Side-chain replacements in a minibinder against a carboxypeptidase regulatory-like domain

The target was a carboxypeptidase regulatory-like domain-containing protein from Planctomycetaceae, possibly a single domain of it, with this sequence: METPEKPADTASVSGKVTLNGSPVTSGQVGLYSVDYGTLIQGDLDKKGEFTIADPVAPGDYQVFFIGTKGMPDKYISETSSDYIVTVKDEANQLTIDIKS

The starting design was a 66-residue minibinder that met the target with two helices: SADERELRRVEQLIEDVYYYMRLLKMLIAAARSSRARRFYRREFAEARDIYKELLREQIALRRRQQ

Structure prediction before any mutation:
């Protein structure tokens, strides 16, 4: 039986978000740790890019969005999102492409 | 349809388990003994496994509907 103890925050995460091929240039991207129950957020810039300010624990994360425009309803909450990314113990450059 | 009802049920269960896991994280943080902390961590791990299974089921059900 595994304990829910979180590994050290050793990864860095940045990325880009598109919706139907166009950058998502306002709001925030959220990452919810499926394994540890932690929430991480980063702002989307004018290019649709984000950088998480703090180091991130490796693992699987549900991707969701806050204050974005036109995003499908399933992605505006961590509990409804089925978009999962894996954060590796390294520098991660995520490409998140949402279709509606 | 039966698939639509099952998807709604799975979506509700995901939300319920999510908030239970949130409660467990608070209980782990507030635990005053190693025994209590270990108990809550065990409960969290079990809930996490259920949550992950529900996510897989949600994905499968959504694919069947479109």
């Amino acid at each position: 039986m595994e304990t829910p103890e979180k590994p050290a925050d050793t990864a860095s995460v940045s990325g880009k978000v598109t919706l139907n091929g166009s950058p998502v240039t306002s709001g925030q991207v959220g990452l919810y740790s499926v394994d540890y129950g932690t929430l991480i957020q980063g702002d989307l810039d004018k290019k649709g890019e984000f950088t998480i300010a703090d180091p991130v624990a490796p693992g699987d994360y549900q991707v969701f969005f806050i204050g974005t425009k036109g995003m499908p309803d399933k992605y505006i909450s961590e509990t409804s999102s089925d978009y999962i990314v894996t954060v590796k113990d390294e520098a991660n450059q995520l490409t998140i492409d949402i279709k509606s | 349809s039966a698939d639509e009802r099952e998807l709604r049920r799975v979506e509700q269960l995901i939300e319920d388990v999510y908030y239970y896991m949130r409660l467990l994280k608070m209980l782990i943080a507030a635990a005053r003994s190693s025994r209590a902390r270990r108990f809550y961590r065990r409960e969290f791990a079990e809930a996490r496994d259920i949550y992950k299974e529900l996510l897989r089921e949600q994905i499968a059900l959504r694919r069947r509907q479109q």

The site on the target took in strand residues Y32, G37 and Q62, a loop from V34 to Y36, helical residues K74 and E78 to S80, and loop residues S81 and D82. Every structure and binding effect described here was computed, and none was measured.

On the binder's first helix, I14 rested on target T79, Y18 lay against target Y32, E78 and T79, and K25 reached target Y36 and G37. On the second helix, F44, R48 and K52 lined the target's V34 to Y36 loop, Y51 and L55 met target Q62, and I59 and R62 met target D82. Each round made one replacement in the binder, working from the template, meaning the best design up to that point.

Round 1 tried E46S on the second helix, where the glutamate had no lasting contact with the target. The predicted effect was neutral, and the template stayed as it was. Serine made no steady contact either, although binder R62 gained packing against target D82. The interface appeared to depend little on this glutamate.

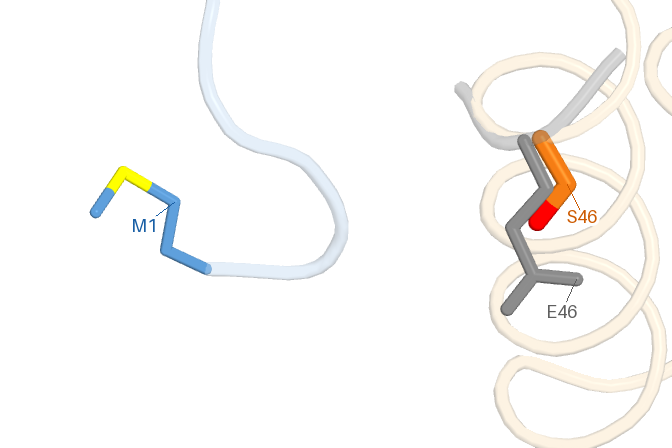
E46S near target M1, with the old side chain in gray, the new one in orange and target residues in blue. Here and below, any dashes link polar atoms that lie close in one sampled model; only those that persist from model to model count as bonds in the text.

Round 2 made E15I on the first helix, at another glutamate without a steady partner on the target. The design was far more likely to bind, by the model, and became the template. The isoleucine only grazed target T79, too little to explain so large a gain. Removing a negative charge near an acidic site may have helped.

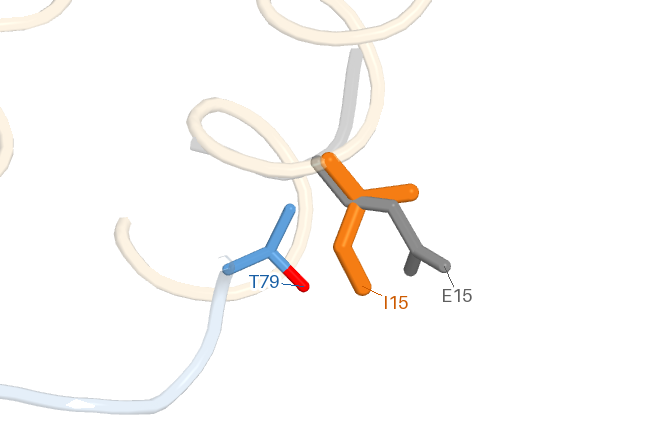
E15I, shown with target T79.

In round 3, I59K put lysine in place of a second-helix isoleucine that leaned on target D82. The calculation disfavored it, and I59 was kept. Lysine still lay against D82 but formed no salt bridge, so its charge apparently did not make up for the loss of isoleucine's nonpolar bulk.

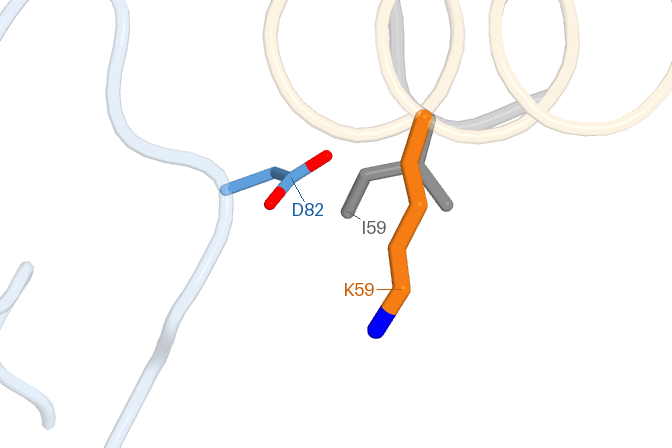
I59K, shown with target D82.

Round 4 tested I14S, at the first-helix isoleucine that rested on target T79. The predicted effect was strongly negative, and the replacement was dropped. The variant could not be placed reliably on the target. Serine is small and polar, and probably could not cover the threonine's methyl group as isoleucine can.

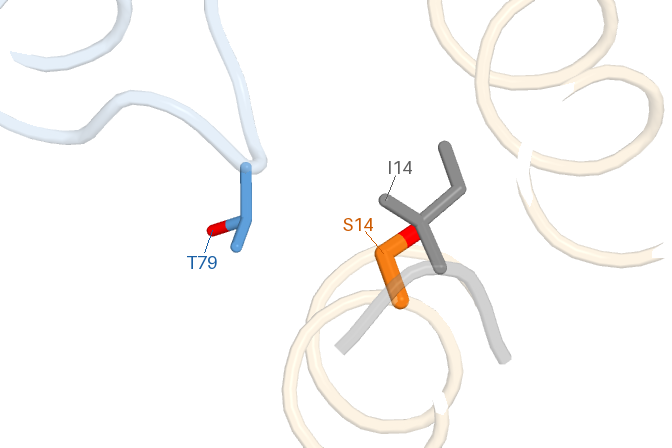
I14S, shown with target T79.

Round 5, Y18F, removed the hydroxyl from a first-helix tyrosine that lay against target Y32, E78 and T79 and hydrogen-bonded to E78. By the model, this design was far less likely to bind, so Y18 stayed. Phenylalanine kept the same packing partners but lost the hydrogen bond, which suggested that the link from hydroxyl to E78 was a major part of the tyrosine's contribution.

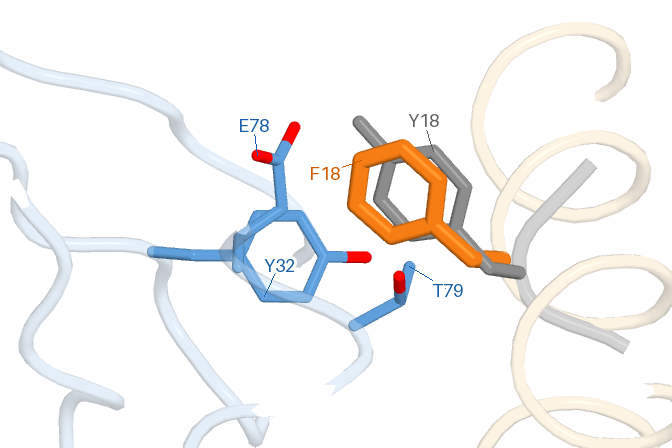
Y18F among target Y32, E78 and T79.

Round 6 made R62H, far along the second helix. The arginine had formed a salt bridge with target D82 and a hydrogen bond to the backbone of target S80, while lying against the similarly charged target K74. The calculation strongly disfavored the replacement, and it was set aside. Histidine touched K74 and D82 and hydrogen-bonded to D82, but the salt bridge and the backbone bond were gone. A shorter, mostly neutral side chain seemed unable to do both jobs.

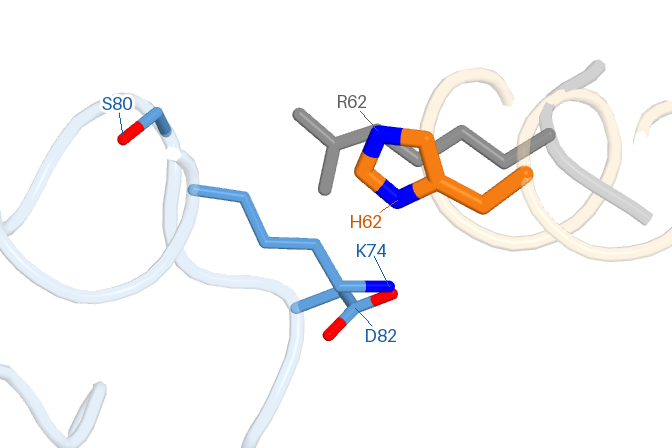
R62H with target K74, S80 and D82.

Round 7 tried R62K at the same arginine, the one linking target S80 and D82. This had a large negative predicted effect, and R62 remained. No dependable binding arrangement emerged, so there were no new contacts to read. Since lysine keeps the positive charge, the position probably also needed arginine's flat guanidinium group, which can offer hydrogen bonds across a wider span.

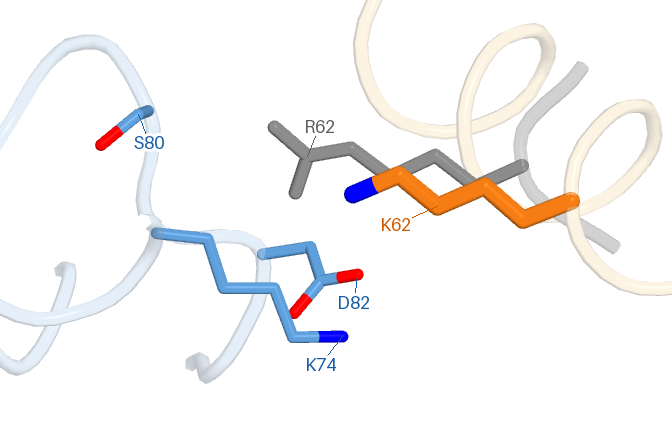
R62K with target K74, S80 and D82.

In round 8 the replacement was K25R, on the first helix. The lysine had hydrogen-bonded to the backbone of target Y36 and G37 and rested against G37. The design was about as likely to bind as the template, by the model, and was not adopted. Arginine reproduced those contacts, as might be expected if the backbone there accepts either long, positively charged donor.

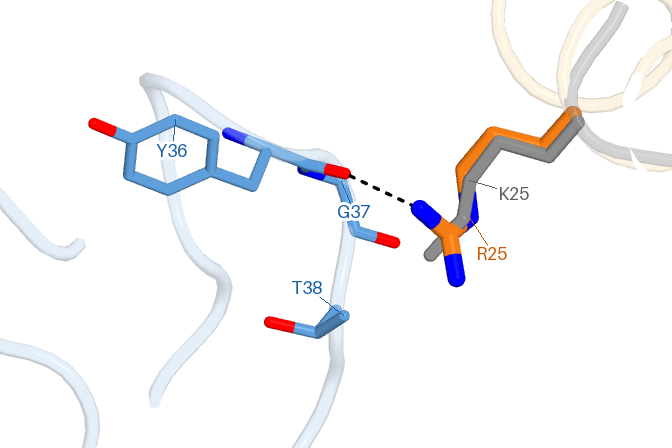
K25R beside target Y36, G37 and T38.

Round 9 introduced Y18E, at the tyrosine that sat among target Y32, E78 and T79 and bonded to E78. It was heavily disfavored by the calculation and was discarded. The model found no trustworthy placement for the binder. Glutamate lacks both the ring and the donor hydroxyl, and it would probably have been repelled by target E78.

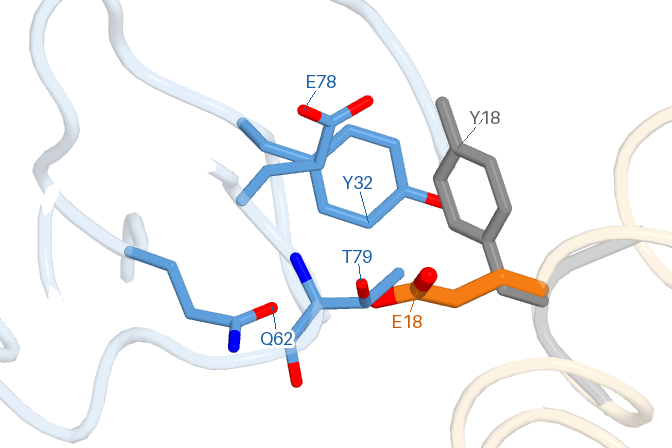
Y18E laid onto the earlier design's pose, with target Y32, Q62, E78 and T79.

Round 10, I59V, took one carbon from the isoleucine that leaned on target D82. The variant was much less likely to bind, by the model, and the template was unchanged. Valine still touched D82, so the contacts did not explain the size of the loss. Its shorter reach may have loosened the fit, which would agree with the milder penalty for the longer lysine.

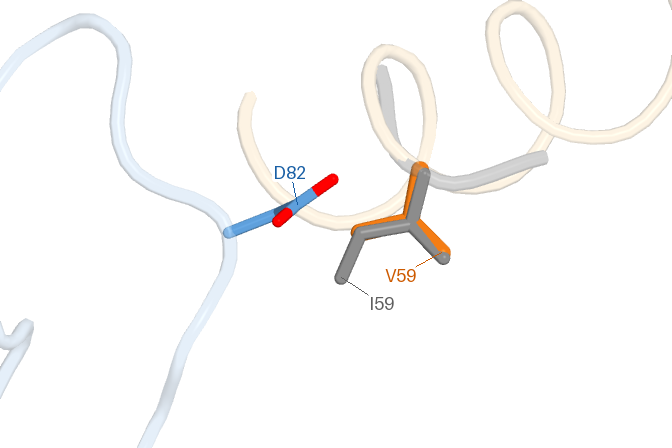
I59V, shown with target D82.

Round 11 tested R48F, at a second-helix arginine that lay against target D35. The predicted effect was large and negative, and R48 was retained. The variant's position on the target was uncertain. Although the arginine had formed no salt bridge, its charge plausibly complemented the aspartate in a way that a rigid, nonpolar ring could not.

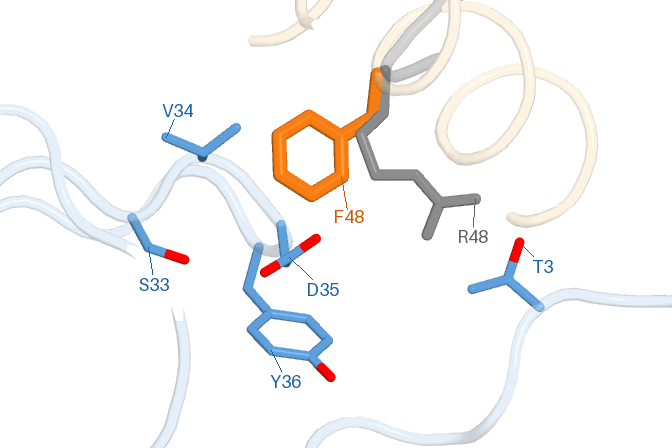
R48F laid onto the earlier design's pose, with target T3, S33, V34, D35 and Y36.

Round 12 made M21K, at a first-helix methionine that only brushed target Y32. The calculation strongly favored it, and it joined E15I in the template. The lysine hydrogen-bonded to Y32 and to the backbone of target V34. Lysine is long and flexible like methionine, but ends in a good hydrogen-bond donor, which probably turned a marginal contact into a specific anchor.

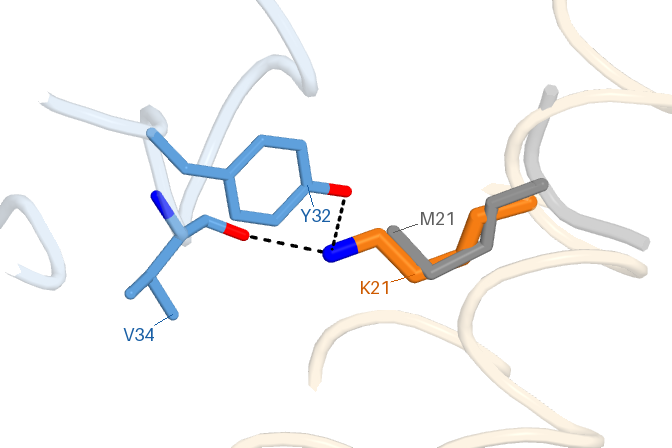
M21K with target Y32 and V34.

In round 13, I28R changed a first-helix isoleucine that had no persistent contact with the target. By the model, binding became far less likely, and I28 stayed. Arginine found no steady partner either, so the contacts offered no explanation. One possibility was that the isoleucine helped hold the binder's two helices together.

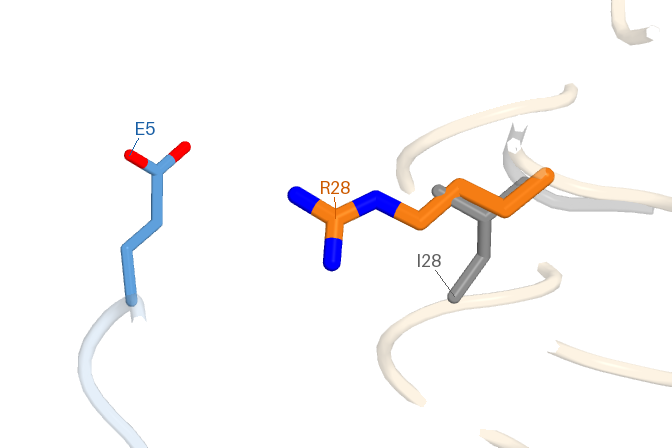
I28R, shown with target E5.

Round 14 tried L55R, at a second-helix leucine that in this template nestled against target V34 and Q62. The predicted effect was negative, and the leucine was kept. Arginine reached over to target T79 and S80 and hydrogen-bonded to their backbone and that of target S81. Binder R48 gained contact with target V34, but binder Y51 lost its packing on target Y32 and its bond to target Q62, and binder K25 lost its bond to the backbone of target G37. The new bonds apparently did not repay the disturbance elsewhere.

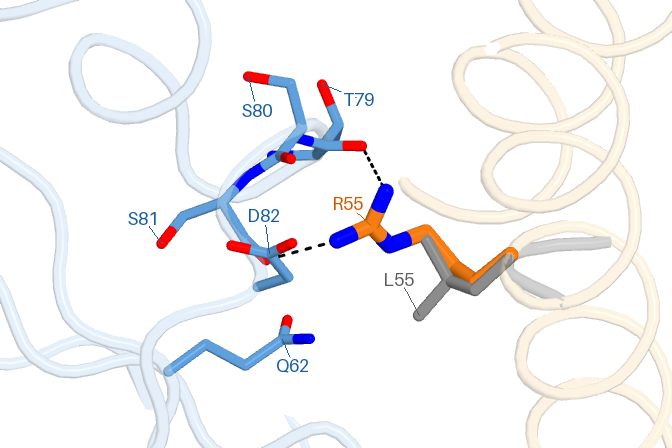
L55R with the old binder laid onto the new pose, showing target Q62, T79, S80, S81 and D82.

Round 15 made Q58M, at a second-helix glutamine that skimmed target T79, S80, S81 and D82. This was favored by the calculation and entered the template alongside E15I and M21K. Methionine settled against D82. A flexible nonpolar chain may have filled the space better than an amide that had found no steady hydrogen bond to the target.

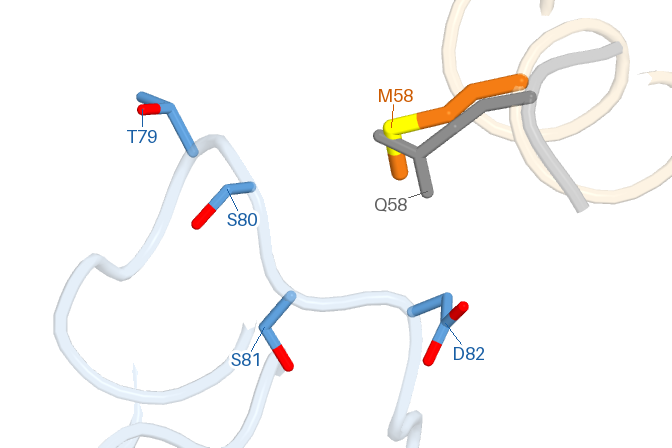
Q58M beside target T79, S80, S81 and D82.

Round 16 applied R62H to the updated template, in which the arginine still touched target K74, bonded to the backbone of target S80 and paired with target D82. The predicted effect was again strongly negative, and R62 stayed. This time the binder could not be positioned with confidence. The gains at binder positions 21 and 58 evidently had not made the arginine dispensable.

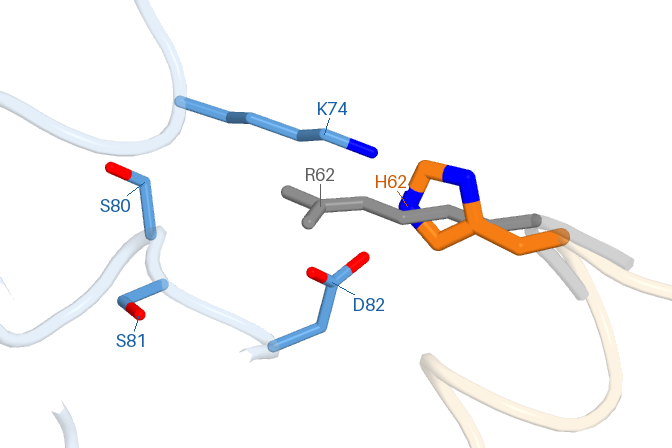
R62H laid onto the earlier design's pose, with target K74, S80, S81 and D82.

Round 17 tested K25W, at the lysine bonded to the backbone of target Y36 and G37. The design was less likely to bind, by the model, and was not carried forward. Tryptophan made only glancing contact with Y36, and binder K21 lost its hydrogen bond to target Y32. The bulky ring probably could not present a donor to the backbone as lysine did, and may have unsettled its neighbor a helical turn away.

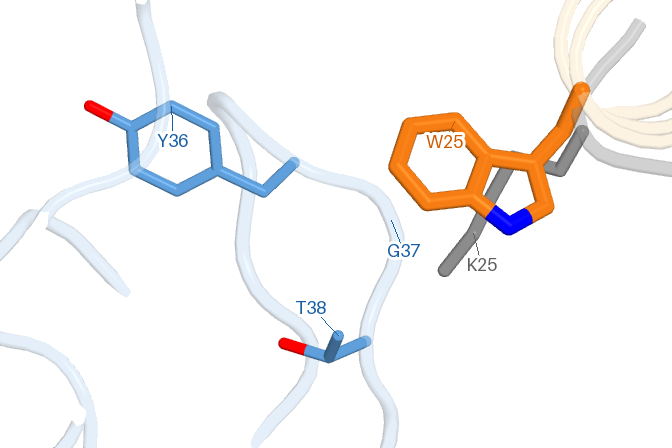
K25W beside target Y36, G37 and T38.

Round 18 made K25R in the same template, where the lysine bonded to target Y36 and G37 through their backbone. The calculation neither favored nor disfavored it, so K25 remained. Arginine kept the bond to Y36 and the packing against G37, but not the bond to G37. That bond seemed to matter little as long as a long, charged donor still reached Y36.

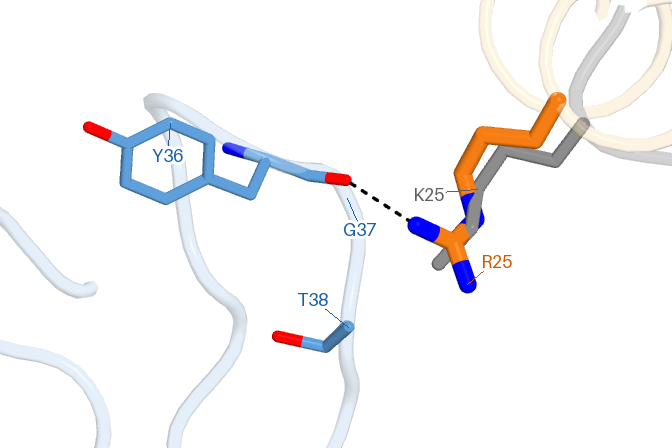
K25R, shown with target Y36, G37 and T38.

The best design overall carried E15I, M21K and Q58M. By the model it was far more likely to bind than the starting design, and its interface was predicted with confidence. Its sequence was: SADERELRRVEQLIIDVYYYKRLLKMLIAAARSSRARRFYRREFAEARDIYKELLREMIALRRRQQ

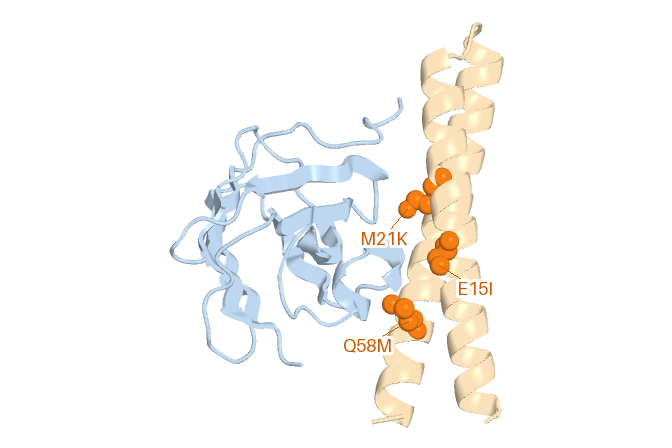
The whole final complex, with the target in pale blue, the binder in pale orange and the side chains that differ from the start as orange spheres.

Taken together, the predictions favored a binder that brought well-placed hydrogen-bond donors to this target's acidic side chains and exposed backbone. That meant tyrosine at binder position 18 for target E78, lysine at 21 for target Y32 and V34, lysine or arginine at 25 for target Y36, and arginine specifically at 62 for target S80 and D82. Arginine was also preferred to phenylalanine at 48, beside target D35. Around these, the predictions favored nonpolar side chains: isoleucine at binder positions 14 and 15 near target T79, leucine at 55 against target V34 and Q62, and methionine at 58 and isoleucine at 59 against target D82. Binder F44, Y51 and K52 also formed part of the modelled interface but were never varied.

The calculations disfavored shrinking binder I14 or I59, removing the hydroxyl of binder Y18, and putting rings in place of the long charged side chains at 25, 48 and 62. Although the site was acidic, they also disfavored the positive charges tried at binder positions 28, 55 and 59. An added positive charge was favored only at 21, where it replaced a marginal contact with hydrogen bonds and left the surrounding interface intact.